Substitutions in a nanobody designed against a Nonomuraea SCP2 domain-containing protein

The target is an SCP2 domain-containing protein from Nonomuraea, possibly a single domain of it.

Target sequence: MLSTFDSADSATSLFGSVFSALAEDRIFSDALRRSGTTLRFIHTNPECRFFISGDGVVTGGEVPEYATLTFTMSSDTAHALWSGQLSFPAGITSGKIRIFGKVSKVLEVMPVLTPVLFLYPKAAAEAGIPVPSN

Starting nanobody, numbered sequentially along the chain: QVQLVESGGGLVQAGGSLRLSCAASGSTFRIDIVGWYRQAPGKQRDFLAVILSDSVIEYADSVKGRFTISRDNAKNTAYLQMNSLKVEDTAVYYCAALDGRNAAPLYWGQGTQVTVSS

In silico complex, binder last:
């Protein structure tokens, strides 16, 4: 099996930098605060974890055990998602992305995550991670 | 422009049933992730049900066991089957959906009235 990432540290750094940039967006952070929503992303192969709230991003061992919504996926799936190769609905339907928690919040959260689709390819390219053009 | 259109509302006696439909009109919008909500006069809009896939469905506690959300991909239509209706189910019912083929914004229907008489 081919893997996009060489180490958990590099994956954590890349995804963490992108989520931190998203959390600085006032439209995103205000939306989470207004709805009382927190997000947790749990990746495998390599393992890395992120917690996102209106107050910012927590990574690694300080990530809480629960959030309003938890998304689990492989790090390769996360790469495919944020590089535009896999949509959220397709990932969920295929089982590549699993969701736990208050599923009713999914419809309001997915639109505000859209900026990651622009942030991630640039950050990945700067980190030397292949991103398909176009 | 994409429009979601609800249908199937109307007047029904308590204990009765209605089936609401939500269809997309226009372009190539596909109903993949869809939710149903309702709003009674003077109240906030309440979540009822959401379907992310055939195996990932959530209901509000107030409608569990009485309402069933489903979708028909061939018809590009979502449904809300409402059984054992109560007077307190009286509201305008809305569907909301995301297009599974892109990161389009969340789209809402204009609503359909459901009135449950005692």
């Amino acid at each position: 099996m081919l893997s996009t990432f060489d180490s958990a540290d590099s994956a954590t750094s890349l995804f963490g930098s992108v989520f931190s940039a998203l959390a600085e967006d006032r439209i995103f952070s205000d939306a989470l605060r207004r709805s009382g929503t927190t997000l947790r992303f749990i990746h495998t192969n390599p393992e890395c974890r992120f917690f996102i709230s209106g107050d910012g991003v927590v990574t690694g061992g300080e990530v809480p055990e629960y959030a309003t919504l938890t998304f689990t996926m492989s790090s390769d799936t996360a790469h495919a998602l944020w590089s535009g190769q896999l949509s959220f609905p397709a990932g969920i339907t295929s089982g590549k992305i699993r969701i736990f928690g208050k599923v009713s919040k999914v419809l309001e959260v997915m639109p505000v995550l859209t900026p990651v689709l622009f942030l991630y390819p640039k950050a990945a390219a700067e980190a030397g991670i292949p991103v398909p053009s176009n | 422009q994409v429009q979601l259109v609800e249908s199937g509302g109307g007047l029904v006696q308590a204990g009765g049933s209605l089936r609401l439909s939500c269809a997309a009109s226009g372009s190539t919008f596909r109903i993949d992730i869809v939710g149903w909500y309702r709003q009674a006069p003077g109240k906030q809009r309440d979540f009822l049900a959401v379907i992310l896939s055939d195996s990932v469905i959530e209901y509000a506690d107030s409608v569990k066991g009485r309402f069933t959300i489903s979708r028909d991909n061939a018809k590009n239509t979502a449904y809300l089957q409402m059984n054992s209706l109560k007077v307190e189910d009286t509201a305008v019912y809305y569907c909301a959906a995301l297009d599974g083929r892109n990161a389009a914004p969340l789209y809402w229907g204009q609503g359909t009235q459901v009135t449950v008489s005692s």

All structures and effects described here are model-based predictions, and none has been tested by experiment.

Glutamate in place of the binder's Gly35 is predicted to be a large loss for binding. This CDR1 glycine lies at the edge of contact with target Leu107, and the variant has no reliable bound structure. There may be little room for a side chain here. The starting design remains the incumbent, the best so far.

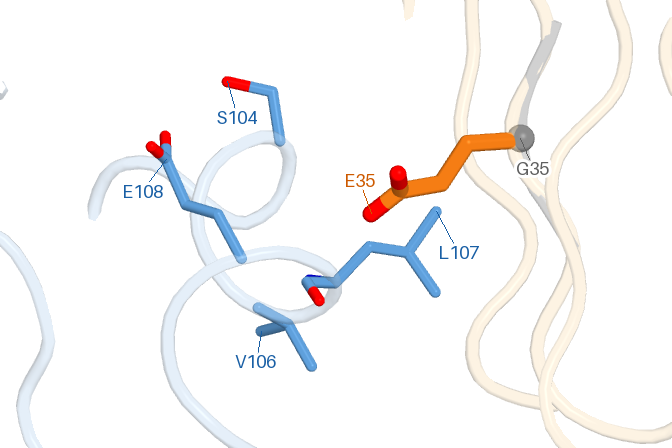
Glutamate (orange) in place of Gly35 (gray), overlaid on the earlier design's pose, with target Ser104, Val106, Leu107 and Glu108 (blue). Here and below, any dashes link polar atoms that lie close in one sampled model; the discussion ignores those that don't recur across predictions.

With lysine in place of Gly35, the binder ranks far below the incumbent in predicted binding. Again, no dependable complex emerges. Since opposite charges fare alike, the sign of the charge is unlikely to be the cause.

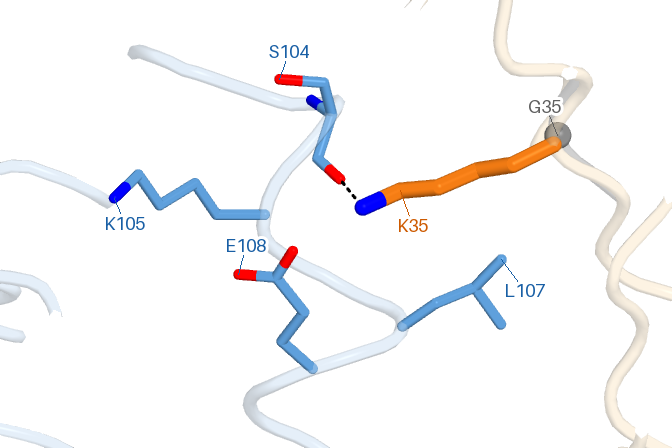
Lysine in place of Gly35, with target Ser104, Lys105, Leu107 and Glu108.

If phenylalanine is put in place of Leu52, the binder is expected to be a much looser partner. This CDR2 leucine rests against target Ile92, Val103 and Val106, whereas the variant cannot be placed with confidence. A rigid ring probably fits this aliphatic patch poorly, and leucine stays.

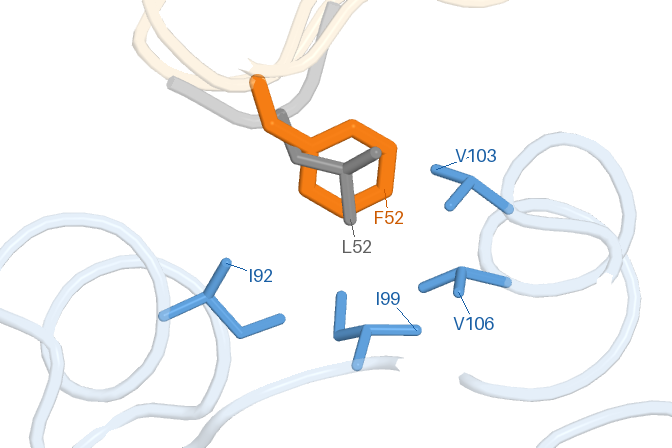
Phenylalanine in place of Leu52, with target Ile92, Ile99, Val103 and Val106.

Glycine in place of Ser53, together with glutamate in place of Leu98, seems neutral for predicted binding. CDR2 position 53 grazes target Thr93 before and after, and as glycine also grazes Pro89. In CDR3, Glu98 keeps the leucine's contacts with target Leu107 and Met110 and adds Pro111, perhaps through its methylene groups. Target Val103 loses contact with binder Val50, Leu52 and Val56 but gains Ile57. These changes may offset one another, and the pair is not retained.

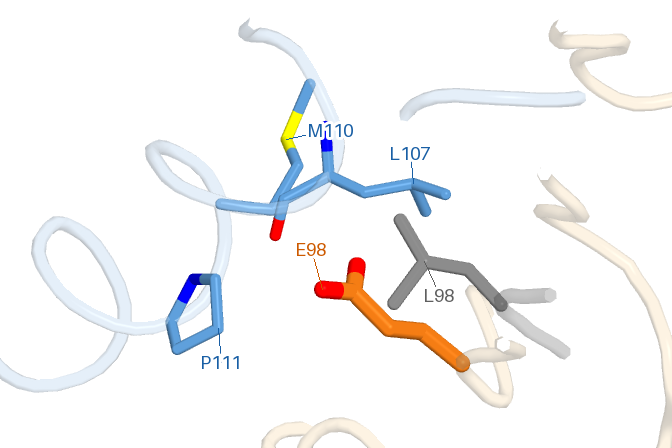
Glutamate in place of Leu98, with target Leu107, Met110 and Pro111.

With phenylalanine in place of Gly35, the computed affinity moves sharply downward. The glancing contact with target Leu107 gives way to an undetermined binding mode. Acidic, basic and aromatic replacements all fare badly, which points to size as the shared problem.

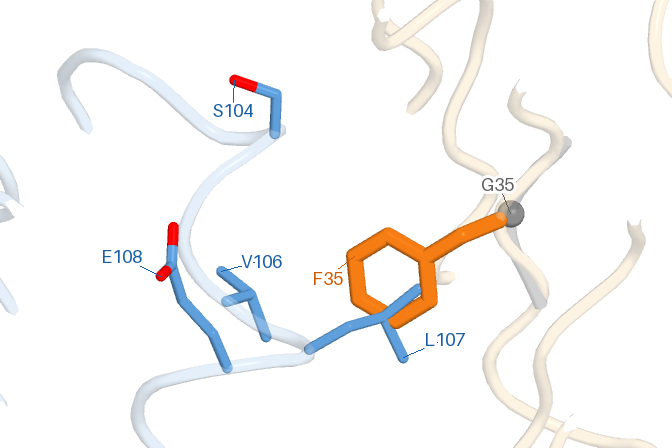
Phenylalanine in place of Gly35, overlaid on the earlier design's pose, with target Ser104, Val106, Leu107 and Glu108.

Following the introduction of leucine in place of Val50 and methionine in place of Leu106, the binder is predicted to bind far less tightly. In the incumbent, Val50 of CDR2 sits against target Val103, Ser104 and Leu107, and Leu106 of CDR3 also meets Leu107. The variant yields no trustworthy complex. Both replacements are hydrophobic, so shape is the likelier difficulty, though neither can be singled out.

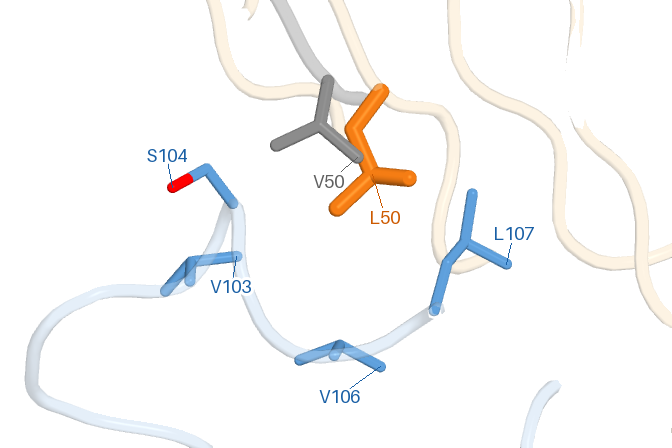
Leucine in place of Val50, with target Val103, Ser104, Val106 and Leu107.

Threonine in place of Glu58 is a large predicted loss for binding. The CDR2 glutamate hydrogen-bonds to the backbone of target Val103 and Ser104 and also lies against Val103. No reliable structure is obtained with threonine, which is probably too short to make these bonds and lacks the carboxylate that suits exposed backbone amides.

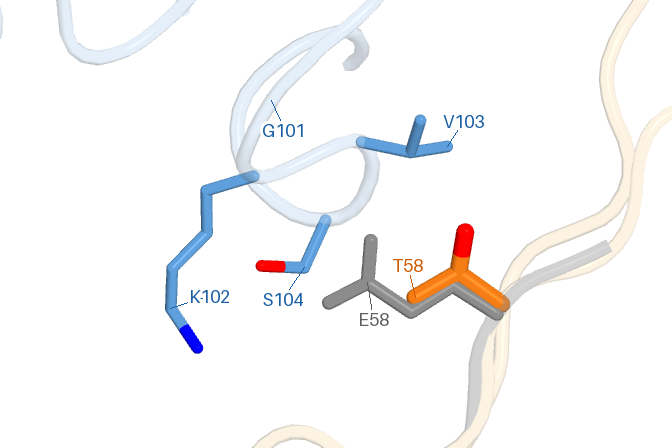
Threonine in place of Glu58, overlaid on the earlier design's pose, with target Gly101, Lys102, Val103 and Ser104.

With tryptophan in place of Val50, the binder likely ranks far below the incumbent, and its position on the target is unresolved. The space that valine fills against target Val103, Ser104 and Leu107 seems too tight for an indole ring. Crowding could also account for the earlier Leu50 variant. The starting design is still the incumbent.

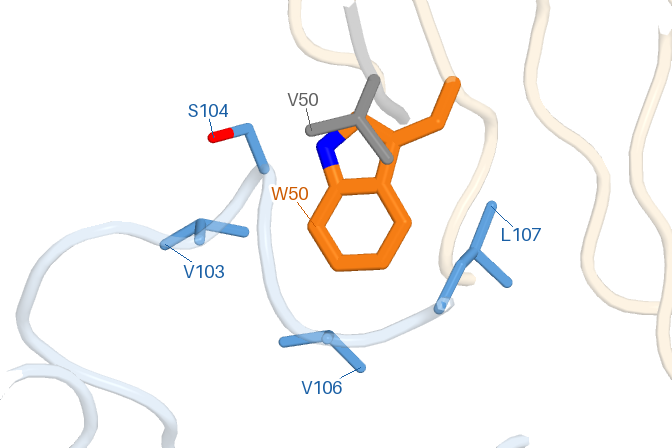
Tryptophan in place of Val50, with target Val103, Ser104, Val106 and Leu107.

If leucine is put in place of Ala103 and serine in place of Ala104, the binder is expected to be a tighter partner. At this CDR3 site, Ala103 reaches only target Leu117. Leu103 contacts Phe88, Met110, Leu113, Thr114 and Leu117, and its backbone hydrogen-bonds to Thr114. Binder position 104 goes from no persistent contact to brushing target Pro111. Fuller coverage of a largely hydrophobic surface plausibly explains the gain, although the substitutions are not separated. This variant becomes the incumbent.

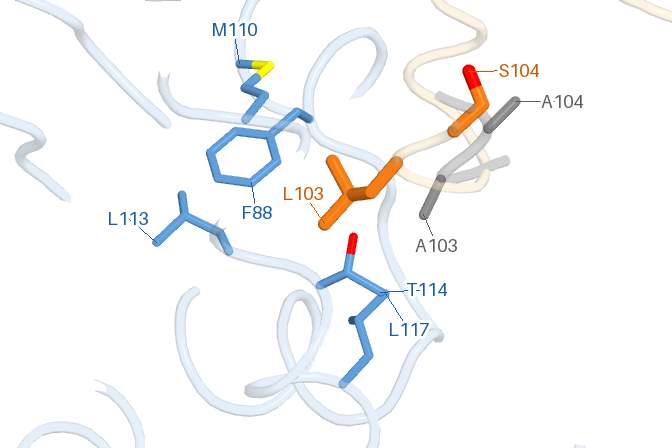
Leucine and serine in place of Ala103 and Ala104, with target Phe88, Met110, Leu113, Thr114 and Leu117.

Lysine in place of Pro105 seems to help predicted binding greatly. Either residue at this CDR3 position only skims target Pro111. Elsewhere, binder Ile33 gains target Phe88, while binder Asp32, Leu52 and Leu103 lose target Pro89, Ile92 and Leu113, respectively. These contacts do not explain the gain, though removing proline's backbone constraint may let the loop settle differently. Lys105 joins Leu103 and Ser104 in the new incumbent.

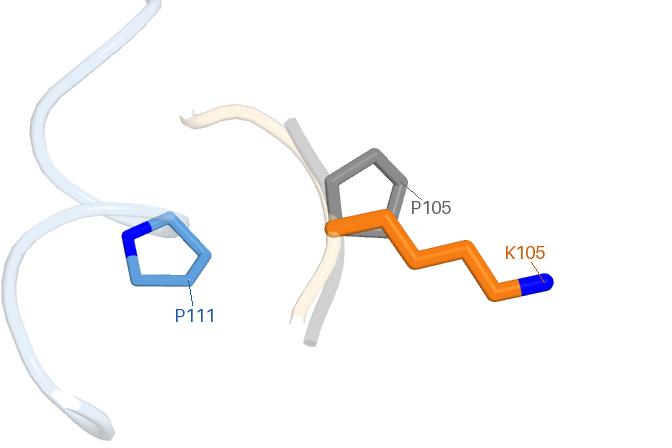
Lysine in place of Pro105, with target Pro111.

With valine in place of Leu52 and tyrosine in place of Leu106, the modelled affinity moves steeply downward. Position 52 keeps target Val106 but exchanges Val103 for Ile92. Position 106 leaves target Leu107 for Pro111, and the binder's framework Tyr37 also loses Leu107. A backbone hydrogen bond from binder Leu103 to target Thr114 appears but evidently does not compensate. Poorer packing around target Val103 and Leu107 is a plausible cause, and either substitution could be responsible. Neither is kept.

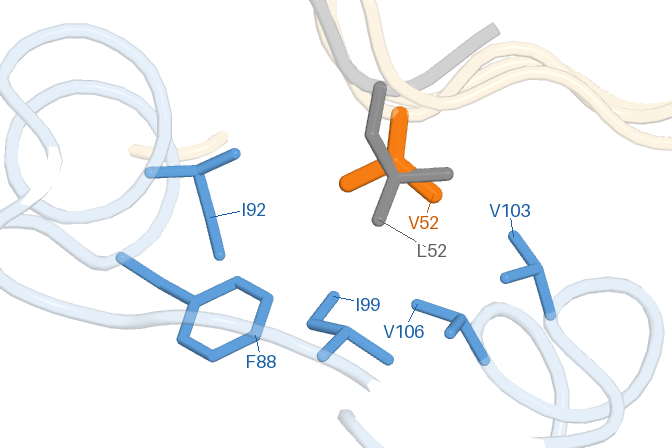
Valine in place of Leu52, with target Phe88, Ile92, Ile99, Val103 and Val106.

Following the introduction of glycine in place of Thr28 and aspartate in place of Asn102, the binder is predicted to bind about as tightly as the incumbent. Neither the CDR1 site nor the CDR3 site has a lasting contact with the target before or after, which probably explains the tolerance. The incumbent is unchanged.

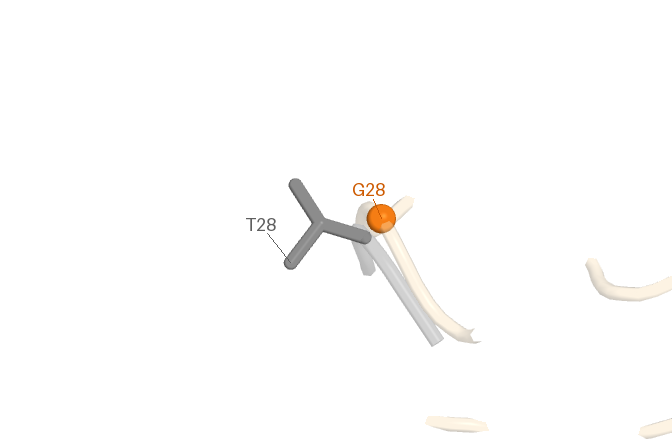
Glycine in place of Thr28, with no target residue near enough to be drawn.

Alanine in place of both Leu103 and Ser104 is a large predicted loss for binding. The incumbent's Leu103 lies against target Phe88 and Met110, whereas alanine only just reaches Met110. Position 104 moves from grazing target Pro111 and Thr114 to resting on Thr114, and binder Leu52 and Leu98 pick up target Ile92 and Met110, respectively. These additions apparently cannot replace the leucine's packing. The reversion, which is discarded, shows that the earlier pair still matters when Lys105 is present.

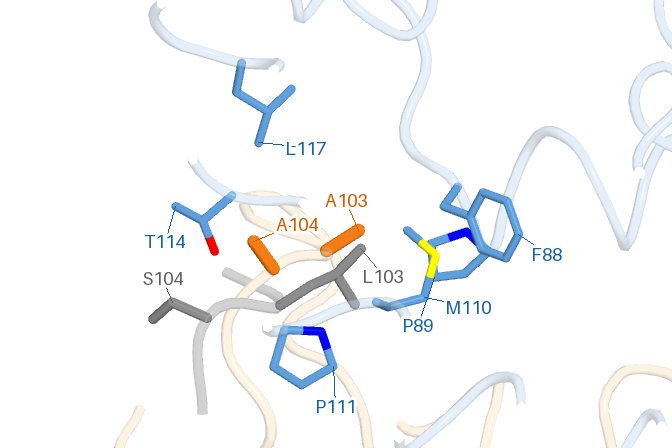
Alanine in place of Leu103 and Ser104, with target Phe88, Pro89, Met110, Pro111, Thr114 and Leu117.

With serine in place of Arg30 and alanine in place of Leu103, the binder ranks far below the incumbent in predicted binding. CDR1 position 30 makes no regular contact in either form. Ala103 gives up target Phe88 and merely brushes Met110, Pro111 and Thr114. Binder Asp32 and Ile33 gain target Pro89, and Leu52 gains Ile92, without rescuing the variant. Because Ser104 is retained here, losing Leu103 is the likeliest common cause of this decline and the last, although it is never changed alone.

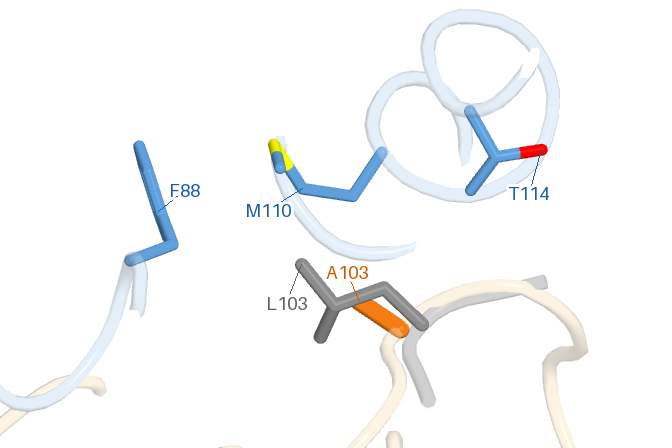
Alanine in place of Leu103, with target Phe88, Met110 and Thr114.

If aspartate is put in place of Ser53 and leucine in place of Gly100, the binder is expected to be a much looser partner. Position 53 remains at the margin of target Ile92 and Thr93. In CDR3, Gly100 lightly touches target Ser87 and Pro89, whereas Leu100 presses against Phe88 and Pro89, and binder Leu98 gains target Met110. The added contacts do not explain the loss. The loop may need glycine's flexibility, or a charge near target Ile92 may be costly. The pair is not adopted.

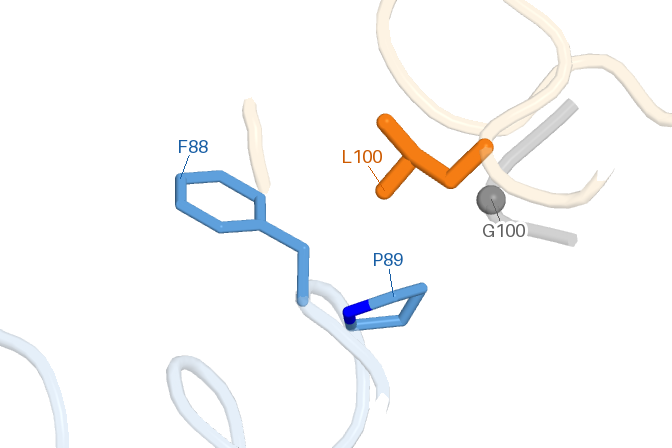
Leucine in place of Gly100, with target Phe88 and Pro89.

Glycine in place of Thr28, on its own, seems neutral for predicted binding, and the incumbent stands. Neither residue engages the target steadily. Taken with the earlier pair, this suggests that Asp102 also has little effect.

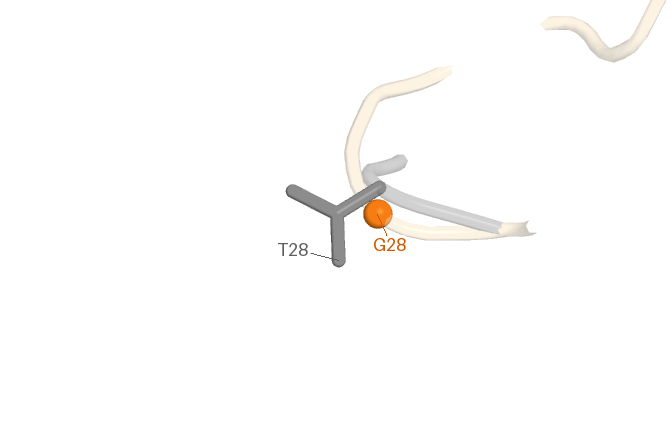
Glycine alone in place of Thr28, with no target residue within drawing range.

The best design overall carries Leu103, Ser104 and Lys105. It is predicted to bind far better than the starting design, and its interface is modelled with confidence.

Final sequence: QVQLVESGGGLVQAGGSLRLSCAASGSTFRIDIVGWYRQAPGKQRDFLAVILSDSVIEYADSVKGRFTISRDNAKNTAYLQMNSLKVEDTAVYYCAALDGRNLSKLYWGQGTQVTVSS

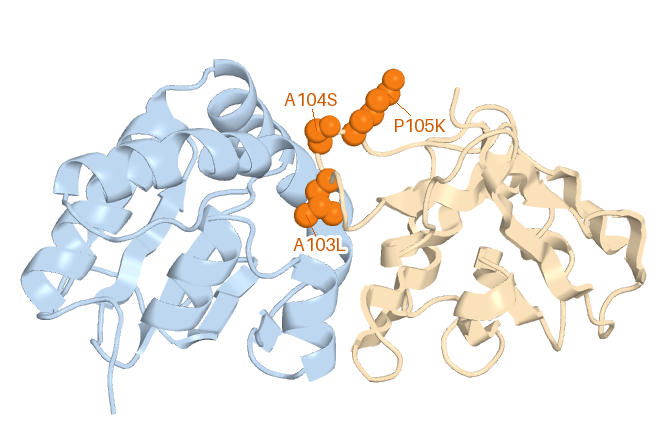
The final complex, with the target in pale blue, the binder in pale orange and side chains that differ from the start as orange spheres.

The predictions favor a binder that covers the target's largely hydrophobic helical surface with closely fitting, mostly aliphatic side chains. Target Leu107 is surrounded by binder Ile33, Tyr37, Val50, Leu98 and Leu106. Target Val103 is covered by binder Val50, Leu52 and Val56, while framework Phe47 rests on target Ser104. Binder position 58 appears to need a long hydrogen-bond acceptor, such as glutamate, for the backbone of target Val103 and Ser104. In CDR3, the predictions favor a leucine-sized residue at 103 to reach target Phe88 and Met110, accompanied by serine at 104, and lysine over proline at 105.

They disfavor large side chains at binder position 35, aromatic rings at 50 and 52, threonine at 58 and alanine at 103. Leu106 and Gly100 are best retained, although the evidence for both comes from paired substitutions. Positions 28 and 102 appear tolerant, and additional contacts alone do not ensure better predicted binding.